Substitutions in a nanobody directed at a Pseudopedobacter lipase helper protein

The target was the lipase helper protein from Pseudopedobacter, or possibly one domain of it.

Target sequence: MKRFFVTASLAMGLLMSAYAQDQKPAVKIPYYSQEFLDELKATPEQKAAINKLMDDFKAESKKVKANTALSEDEKKAEIAKLTKDRTAAYYKVLNEEQNQYIKTKRKQLATEATQTN

Starting nanobody sequence, numbered sequentially rather than by an antibody scheme: QVQLQESGGGLVQAGGSLRLSCAASGGTFSIYMMGWFRQAPGKEREFVAASNVYSGSTYYADSVRGRFTISRDNAKNTVYLEMNSLKPEDTAVYYCAASLKMVSYLSFIAGPDFWGQGTQVTVSS

Predicted structure:
Amino acid sequence: MKRFFVTASLAMGLLMSAYAQDQKPAVKIPYYSQEFLDELKATPEQKAAINKLMDDFKAESKKVKANTALSEDEKKAEIAKLTKDRTAAYYKVLNEEQNQYIKTKRKQLATEATQTN
Amino acid sequence: QVQLQESGGGLVQAGGSLRLSCAASGGTFSIYMMGWFRQAPGKEREFVAASNVYSGSTYYADSVRGRFTISRDNAKNTVYLEMNSLKPEDTAVYYCAASLKMVSYLSFIAGPDFWGQGTQVTVSS
């Protein structure tokens, strides 16, 4: 939370300050951390699947980056496809309640990032 | 262990259509990509089409793009290849293939983890 909260007659100042901070700061959820998986109440089976998913993604990304037959643009495109696949697989491992928890948390964090107190 | 079983091959006239099926069993949760390869007599096995099991992203060899469609039925753990506008050059044994780990399309083409037994497709002129 930002420490420089100012209220009252500074509605234009607060709006300008909030508006300046409304430039979409990255909302960071540590999706693959064990702490976040615990927060989700992920089962041991879900944790194992998600850990494997990240390990496989890292290994495959390294292969793509090392492939001298690919241009830099082609490497970026392949990494983007892998990232899309990883994201889809992550949410498929989780149940609907866990997926909803993430959506709510993301919205809450985005709201907090745009407010100055 | 994952087992792949193809069906739907046969003889068809040029211009005709055929639908191949591949049912996966024995561990489908671990499958990340499924697809089709083919091998004509005297030729190297070549990639035909693939689908990511989770994202639904699809990939096609240039020689079949626009004529073949890969699709998936998650409830049946089955992938399909709808082949339209068939040509004599499409004559081959068609193999279902799968990867058990997340792989790029290029890594899948280079070496899937599992293969089916193959089904013959013959296109007469």
């Amino acid at each position: 939370m930002k420490r420089f909260f100012v209220t009252a007659s500074l509605a234009m100042g607060l709006l300008m300050s909030a508006y300046a901070q409304d430039q979409k700061p990255a909302v960071k959820i540590p999706y693959y951390s064990q702490e976040f998986l615990d927060e989700l109440k992920a089962t041991p089976e879900q944790k194992a699947a998600i850990n494997k998913l990240m390990d496989d993604f890292k290994a495959e990304s390294k292969k793509v980056k090392a492939n001298t037959a690919l241009s830099e643009d082609e490497k970026k495109a392949e990494i983007a496809k892998l990232t899309k696949d990883r994201t889809a697989a992550y949410y498929k491992v989780l149940n609907e309640e866990q997926n909803q928890y993430i959506k709510t948390k993301r919205k809450q964090l985005a709201t907090e990032a745009t407010q100055t107190n | 262990q994952v087992q792949l079983q193809e069906s739907g091959g046969g003889l068809v006239q040029a211009g005709g259509s055929l639908r191949l099926s591949c049912a996966a069993s024995g561990g489908t949760f671990s499958i990340y990509m499924m697809g089709w390869f083919r091998q004509a007599p005297g030729k190297e096995r070549e990639f035909v089409a693939a689908s990511n099991v989770y994202s639904g992203s699809t990939y096609y060899a240039d020689s079949v793009r626009g004529r073949f469609t890969i699709s998936r039925d998650n409830a049946k753990n089955t992938v399909y290849l709808e082949m339209n506008s068939l040509k004599p050059e499409d004559t081959a044994v068609y193999y279902c293939a799968a990867s058990l780990k997340m792989v790029s399309y290029l890594s899948f083409i280079a070496g899937p983890d599992f293969w089916g037994q193959g089904t013959q497709v013959t296109v007469s002129s």

All structures and outcomes described here came from computational prediction, not from measurements of binding.

The predicted binding call for S57T, in the binder's CDR2, was no change. Ser57 had only grazed target Lys84 and Asp85, and Thr57 grazed Asp85 alone, while binder Tyr59 lost its packing against target Lys81. An extra methyl group at so peripheral a position probably had little to engage. The starting design remained the running best.

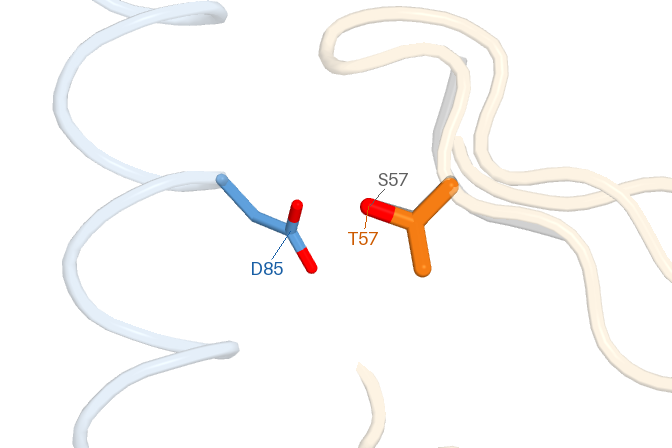
S57T beside target Asp85, with the old binder laid onto the new pose, the old side chain in gray, the new one in orange and target residues in blue. These views use one predicted model apiece and draw its polar contacts as dashes; the text goes by what most predictions agree on, which may be fewer bonds.

The CDR3 mutant L100F was predicted to bind about as tightly as the running best. Leu100 had made no consistent contact with the target, and the larger phenylalanine merely brushed target Lys52. Binder Ser104 also stopped packing against target Leu82. The ring appeared to find no surface to lie against, and it was not retained.

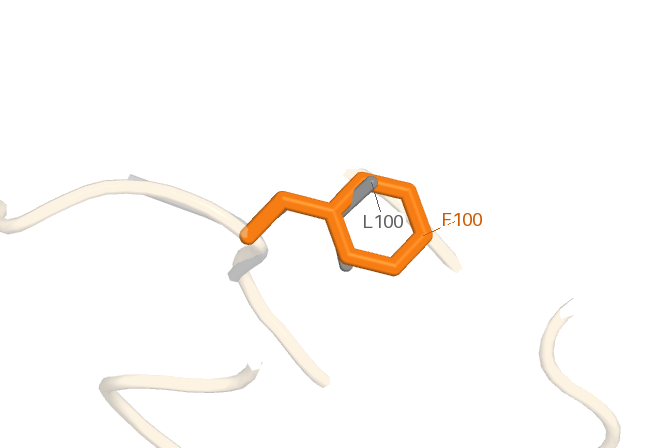
L100F, with no target residue close enough to be drawn.

Together, L100Q and V103I in CDR3 amounted to a neutral change in the prediction. Gln100 formed a backbone hydrogen bond with target Lys52, which Leu100 had not, while Ile103 skimmed target Glu60 and Leu82 just as Val103 had. A backbone bond does not necessarily depend on the side chain, and this one brought no evident benefit. Neither substitution was kept.

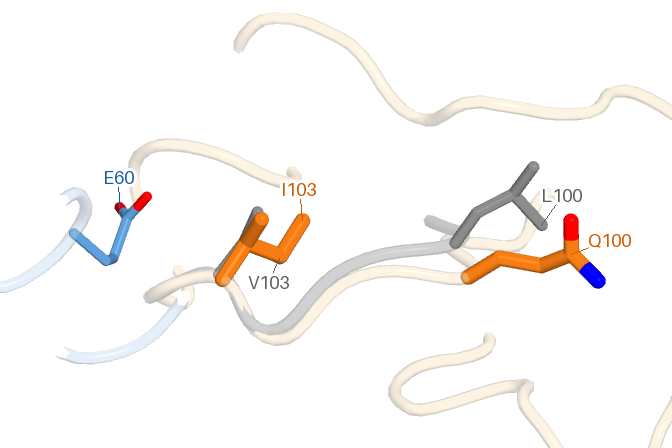
L100Q and V103I, shown with target Glu60.

For Y54R in CDR2, the computed call was a large loss. Tyr54 had lain against Ala88, Ala89 and Lys92 on a target helix, whereas the arginine mutant could not be placed on the target with confidence. Two alanines and the hydrocarbon stem of a lysine plausibly suit a flat ring better than a flexible cation, which Lys92 might also repel. Tyr54 stayed.

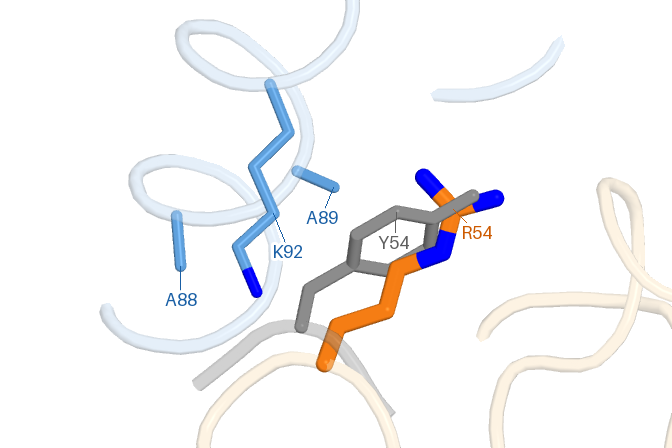
Y54R, shown with target Ala88, Ala89 and Lys92.

The CDR3 double mutant S104T/Y105R was predicted to be a tighter binder than the running best. Thr104 preserved the backbone and side-chain hydrogen bonds of Ser104 to target Glu60 and its packing on Leu82, and added packing against Glu60. Tyr105 had scarcely reached target Glu78, but Arg105 formed a salt bridge with it, despite the like charge of target Lys81 nearby. Elsewhere in the binder, Tyr32 gained packing on target Asp85, while Asn52 and Tyr59 lost theirs on target Asp85 and Lys81, respectively. The salt bridge was an attractive explanation, but the two substitutions were not separated. This mutant became the running best.

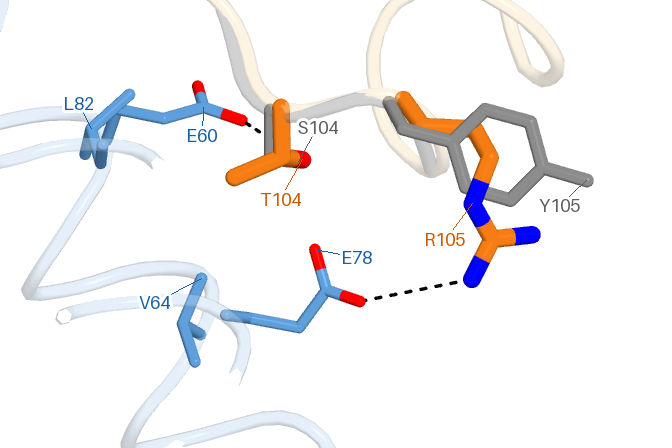
S104T and Y105R, shown with target Glu60, Val64, Glu78 and Leu82.

In summary, S107E in CDR3 was a severe predicted setback. Ser107 had been hydrogen-bonded to target Glu60, and with glutamate in its place no reliable pose emerged. The substitution replaced a small hydrogen-bond donor with a longer, negatively charged group, which probably repelled the carboxylate that the serine had engaged. It was discarded.

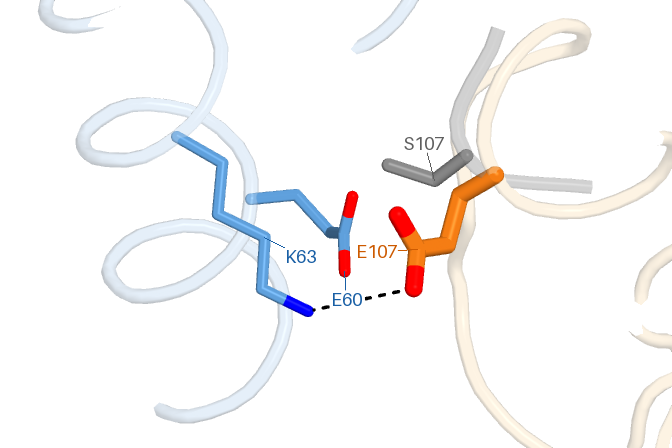
S107E, shown with target Glu60 and Lys63.

The modelled call for Y32H in CDR1 combined with K101Y in CDR3 was a large loss. Tyr32 had both hydrogen-bonded to and packed against target Asp85, whereas the shorter His32 only grazed target Ala89. Lys101 had rested on target Asp56, a suitable neighbor for a positive charge, and Tyr101 made no lasting contact. New contacts from binder residues 52, 55 and 57 to target Lys84 and Asp85 apparently did not compensate. Either substitution could have been responsible, and both were dropped.

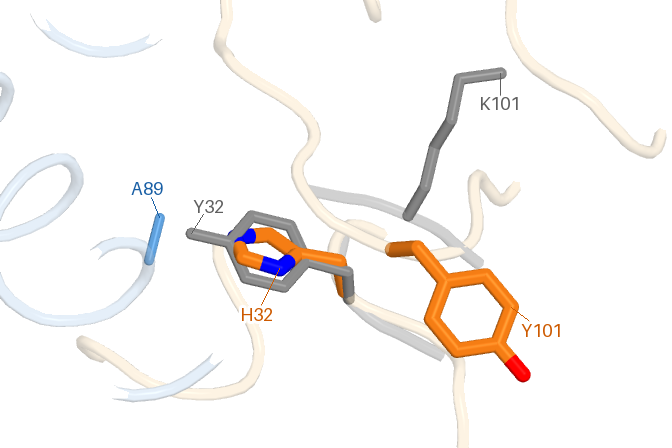
Y32H and K101Y, shown with target Ala89 and with the old binder laid onto the new pose.

A mutant carrying Y54F and M102F was predicted to bind more loosely than the running best. Phe54 covered the same three target residues as Tyr54. In CDR3, Met102 had packed among target Leu53, Phe57, Leu82 and Arg86, with a backbone hydrogen bond to Asp56; Phe102 kept all of these and also pressed against Asp56 and Asp85. Binder Tyr32 lost its hold on target Asp85, while binder Asn52 and Tyr59 recovered their earlier packing. Crowding at position 102 was possible, but this mutant alone could not assign the cause, and it was not adopted.

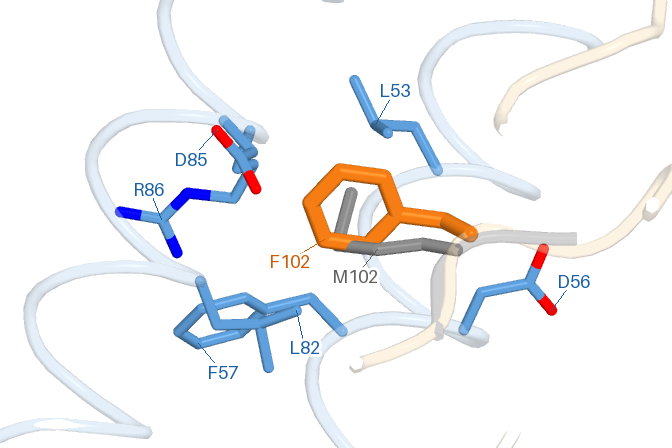
M102F, shown with target Leu53, Asp56, Phe57, Leu82, Asp85 and Arg86.

Y54N with T104V was, in sum, a predicted setback. The small, polar Asn54 still touched target Ala88 and Lys92 but no longer Ala89. Val104, similar to threonine in shape but lacking its hydroxyl, packed on target Glu60 and Leu82 without either hydrogen bond to Glu60. Binder Tyr32 again let go of target Asp85, although binder residues 52, 55 and 59 gained packing. Both the reduced nonpolar coverage and the missing bonds may have contributed, and the running best was unchanged.

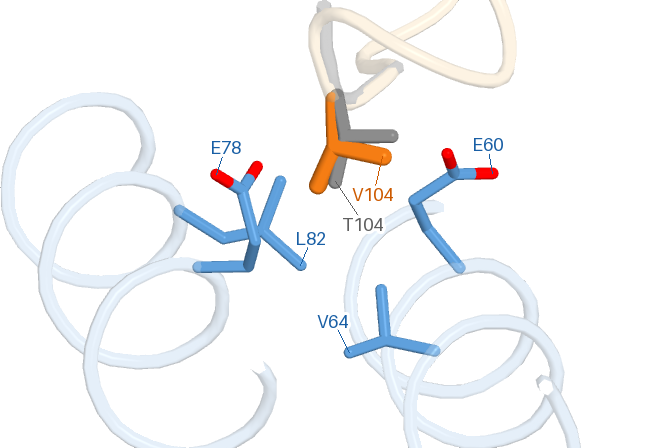
T104V, shown with target Glu60, Val64, Glu78 and Leu82.

For M102F alone, the predicted call was a large loss. Phe102 retained the packing partners of methionine and added target Asp56 and Asp85, but the backbone hydrogen bond to Asp56 disappeared. Target Asp85 exchanged its contacts with binder Tyr32 for ones with binder Asn52, Ser57 and Tyr59. Touching more residues was thus no guarantee of a better fit: the rigid ring was probably too bulky for this largely hydrophobic pocket. Met102 was retained.

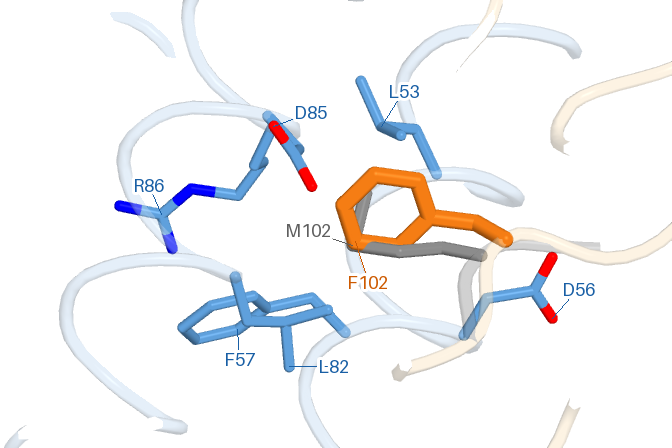
M102F, shown with target Leu53, Asp56, Phe57, Leu82, Asp85 and Arg86.

Evaluated on its own, Y54F gave a binder predicted to be tighter than the running best. Phe54 packed on target Ala88, Ala89 and Lys92 as tyrosine had, suggesting that the ring mattered and that this nonpolar patch had no use for the hydroxyl. Binder Tyr32 moved from target Asp85 to Leu53, binder Asn52 regained packing on Asp85, and binder Thr104 lost packing on target Glu60. The result pointed to M102F as the liability in the earlier pairing. Y54F was carried forward.

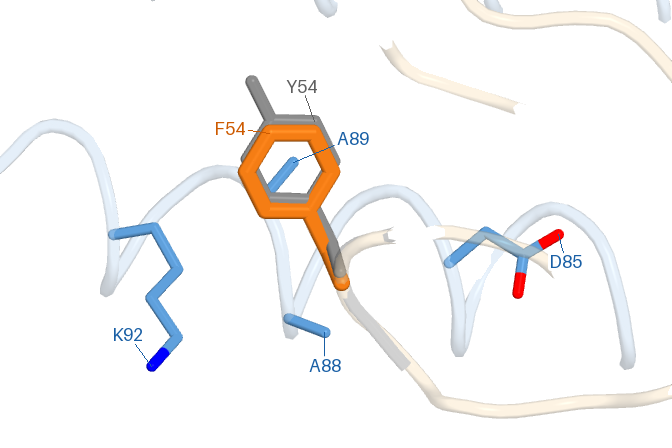
Y54F, shown with target Asp85, Ala88, Ala89 and Lys92.

The computed summary for V103P in CDR3 was a major setback. Val103 had packed against target Glu60, whereas Pro103 lay against target Ala89 in a shifted pose. The binder lost the packing of Tyr32 on target Leu53 and of Phe54 on target Ala89, along with a backbone hydrogen bond from Leu100 to target Lys52. Binder Ser55 and Ser57 found new contacts along target Lys81, Lys84 and Asp85. Proline restricts the backbone and lacks an amide hydrogen, so it may have distorted the loop. It was rejected.

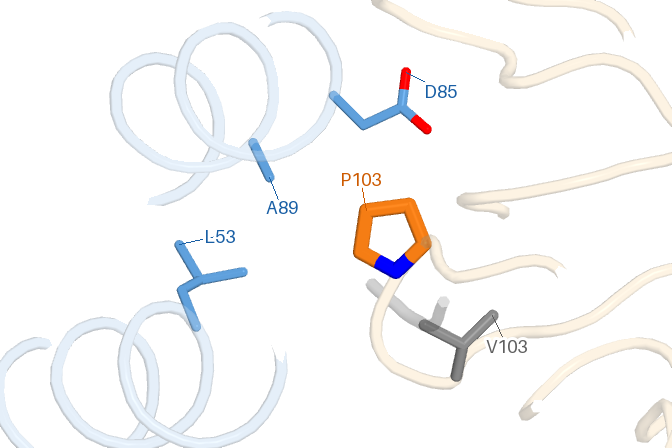
V103P, shown with target Leu53, Asp85 and Ala89 and with the old binder laid onto the new pose.

The predicted call for N52Y with F54G, both in CDR2, was a large loss. Binder Tyr52 packed on target Lys81 and Asp85 but lacked the hydrogen bond that Asn52 had made to Asp85. Gly54, with no side chain, only skimmed target Asp85 and Ala88 where phenylalanine had covered the alanine patch. Binder Met102 also lost its backbone bond to target Asp56, and added packing by binder Phe29, Tyr32 and Thr104 seemed insufficient recompense. The two substitutions could not be weighed separately, and neither was kept.

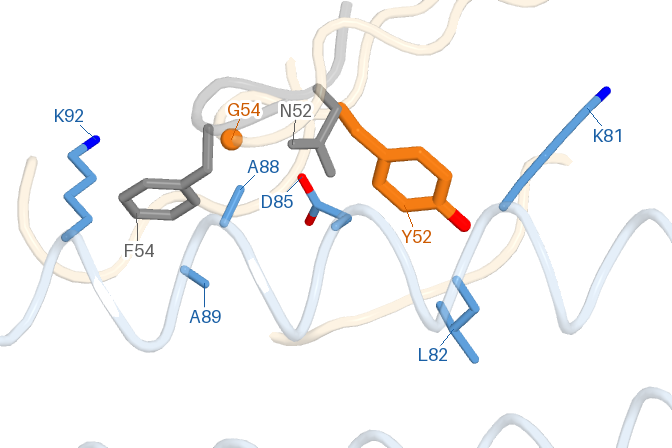
N52Y and F54G, shown with target Lys81, Leu82, Asp85, Ala88, Ala89 and Lys92.

The mutant T104S/R105Y, which restored both starting residues, was predicted to bind far more loosely than the running best. Ser104 maintained both hydrogen bonds to target Glu60 and packed on Glu60 and Leu82, but Tyr105 made only glancing contact with target Glu78 in place of the salt bridge. The backbone bond between binder Met102 and target Asp56 was also lost. Because position 104 kept its contacts, the missing charge pair was the likelier cause, though it was not isolated. Thr104 and Arg105 stayed.

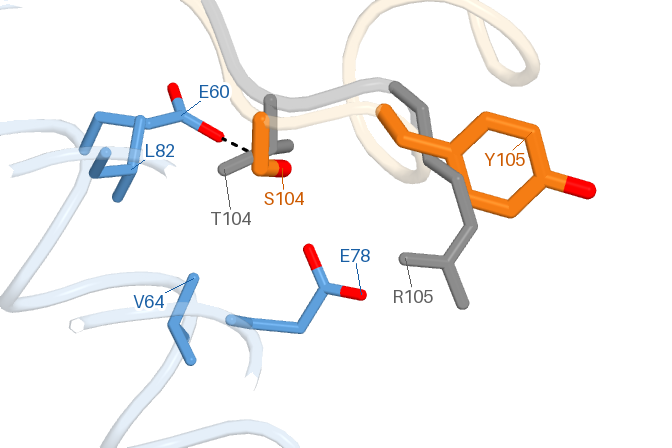
T104S and R105Y, shown with target Glu60, Val64, Glu78 and Leu82.

Taken together, S57Y and M102W were a severe predicted setback. Binder Ser57 had lightly touched target Asp85, and Met102 had occupied the pocket beside target Phe57 and Leu82. With both replaced by large aromatics, the complex could not be modelled with confidence. Tryptophan may have overfilled a site that already disfavored phenylalanine, although a contribution from Tyr57 could not be excluded. Both were discarded.

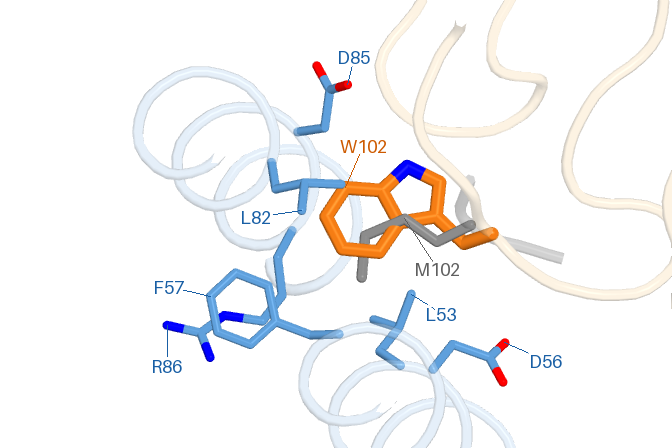
M102W, shown with target Leu53, Asp56, Phe57, Leu82, Asp85 and Arg86.

The predicted call for M102L was a gain. Leu102 kept the packing of Met102 against target Phe57, Leu82, Asp85 and Arg86 and added Leu53, while giving up both the packing and the backbone hydrogen bond with Asp56. Branched and less flexible than methionine, leucine probably fitted the hydrophobic residues of the pocket without the bulk of a ring. This mutant became the running best.

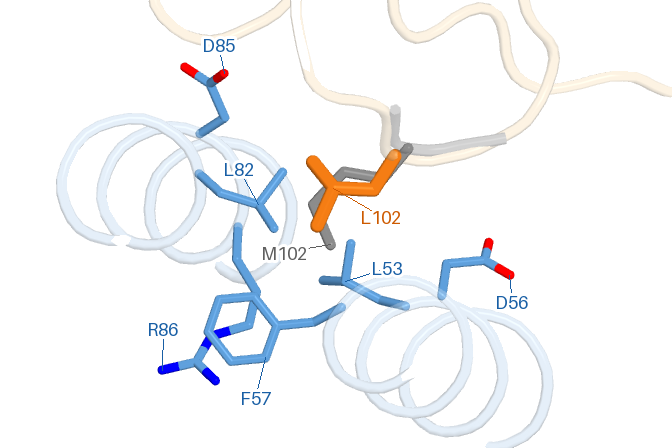
M102L, shown with target Leu53, Asp56, Phe57, Leu82, Asp85 and Arg86.

With S99N and L102F in CDR3, the binder was expected to be much looser than the running best. Neither Ser99 nor Asn99 made a consistent contact with the target. Phe102 touched everything that Leu102 had, plus target Asp56, so no lost contact accounted for the result. It agreed with the earlier suggestion that a ring crowded this pocket, although an indirect effect of Asn99 on the loop remained possible. The pair was not retained.

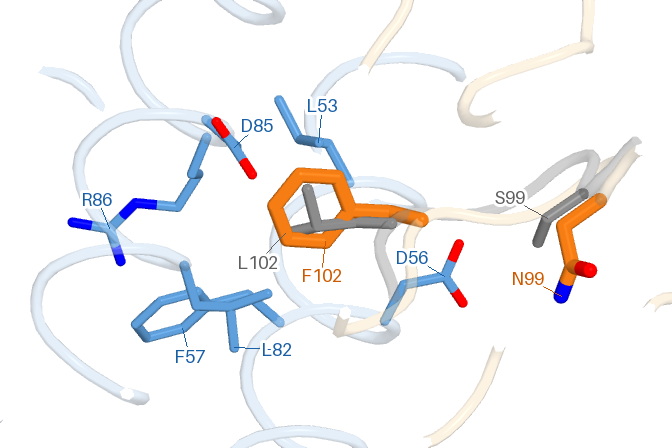
S99N and L102F, shown with target Leu53, Asp56, Phe57, Leu82, Asp85 and Arg86.

The summary for L106Y in CDR3 was a neutral change in predicted binding. Leu106 had packed against Leu70 in a target loop, and Tyr106 kept that contact while also reaching target Glu78. This site seemed open enough to accept either side chain without rewarding the larger one, and Leu106 was left in place.

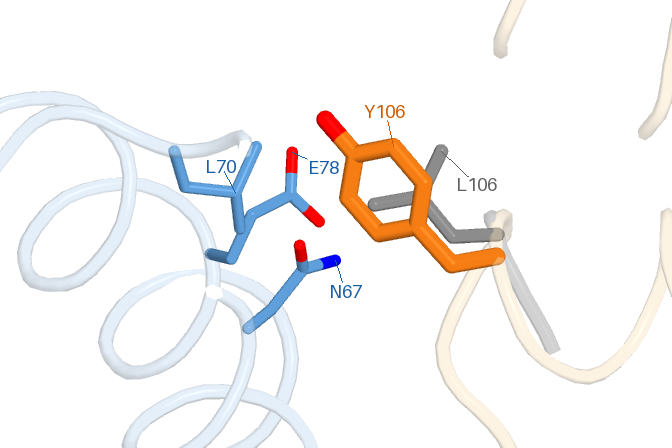
L106Y, shown with target Asn67, Leu70 and Glu78.

The best design overall carried Y54F, M102L, S104T and Y105R. It had a confidently modelled interface and was predicted to bind far better than the starting nanobody.

Final sequence: QVQLQESGGGLVQAGGSLRLSCAASGGTFSIYMMGWFRQAPGKEREFVAASNVFSGSTYYADSVRGRFTISRDNAKNTVYLEMNSLKPEDTAVYYCAASLKLVTRLSFIAGPDFWGQGTQVTVSS

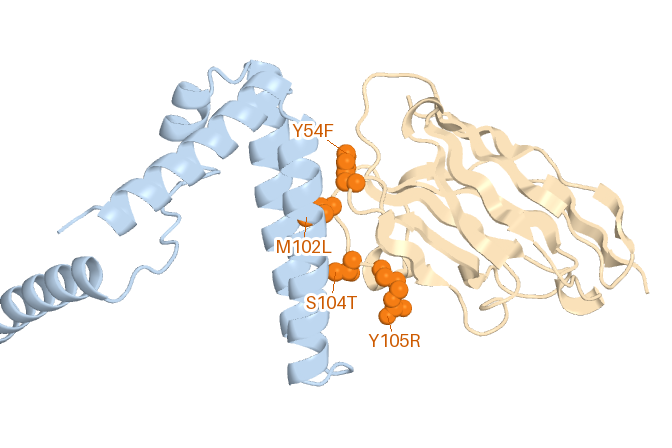
The final complex, with the target in pale blue, the binder in pale orange and the side chains that differ from the start as orange spheres.

The predictions favored a binder that met this mostly helical surface with well-fitted nonpolar side chains and with partners for its carboxylates. At binder position 102, the pocket formed by target Leu53, Phe57, Leu82, Asp85 and Arg86 preferred a medium-sized aliphatic residue, leucine more than methionine. At position 54, target Ala88, Ala89 and Lys92 preferred a ring, phenylalanine more than tyrosine. Small hydroxyl-bearing residues at 104 and 107 supplied hydrogen bonds to target Glu60, and Arg105, favored together with Thr104, paired with target Glu78. Binder Asn52 and Ser55 hydrogen-bonded to target Asp85, while binder Tyr32 packed on target Leu53 and Ala89, and binder Leu106 on target Leu70.

The predictions disfavored phenylalanine at binder position 102, arginine at 54, proline at 103 and glutamate at 107. Tryptophan at 102, asparagine or glycine at 54, valine at 104, tyrosine at 52 and the Y32H/K101Y pair also fared badly, although each substitution was seen only alongside another. Thr57, Phe100, Gln100 with Ile103, and Tyr106 were tolerated in the binder but offered no predicted advantage.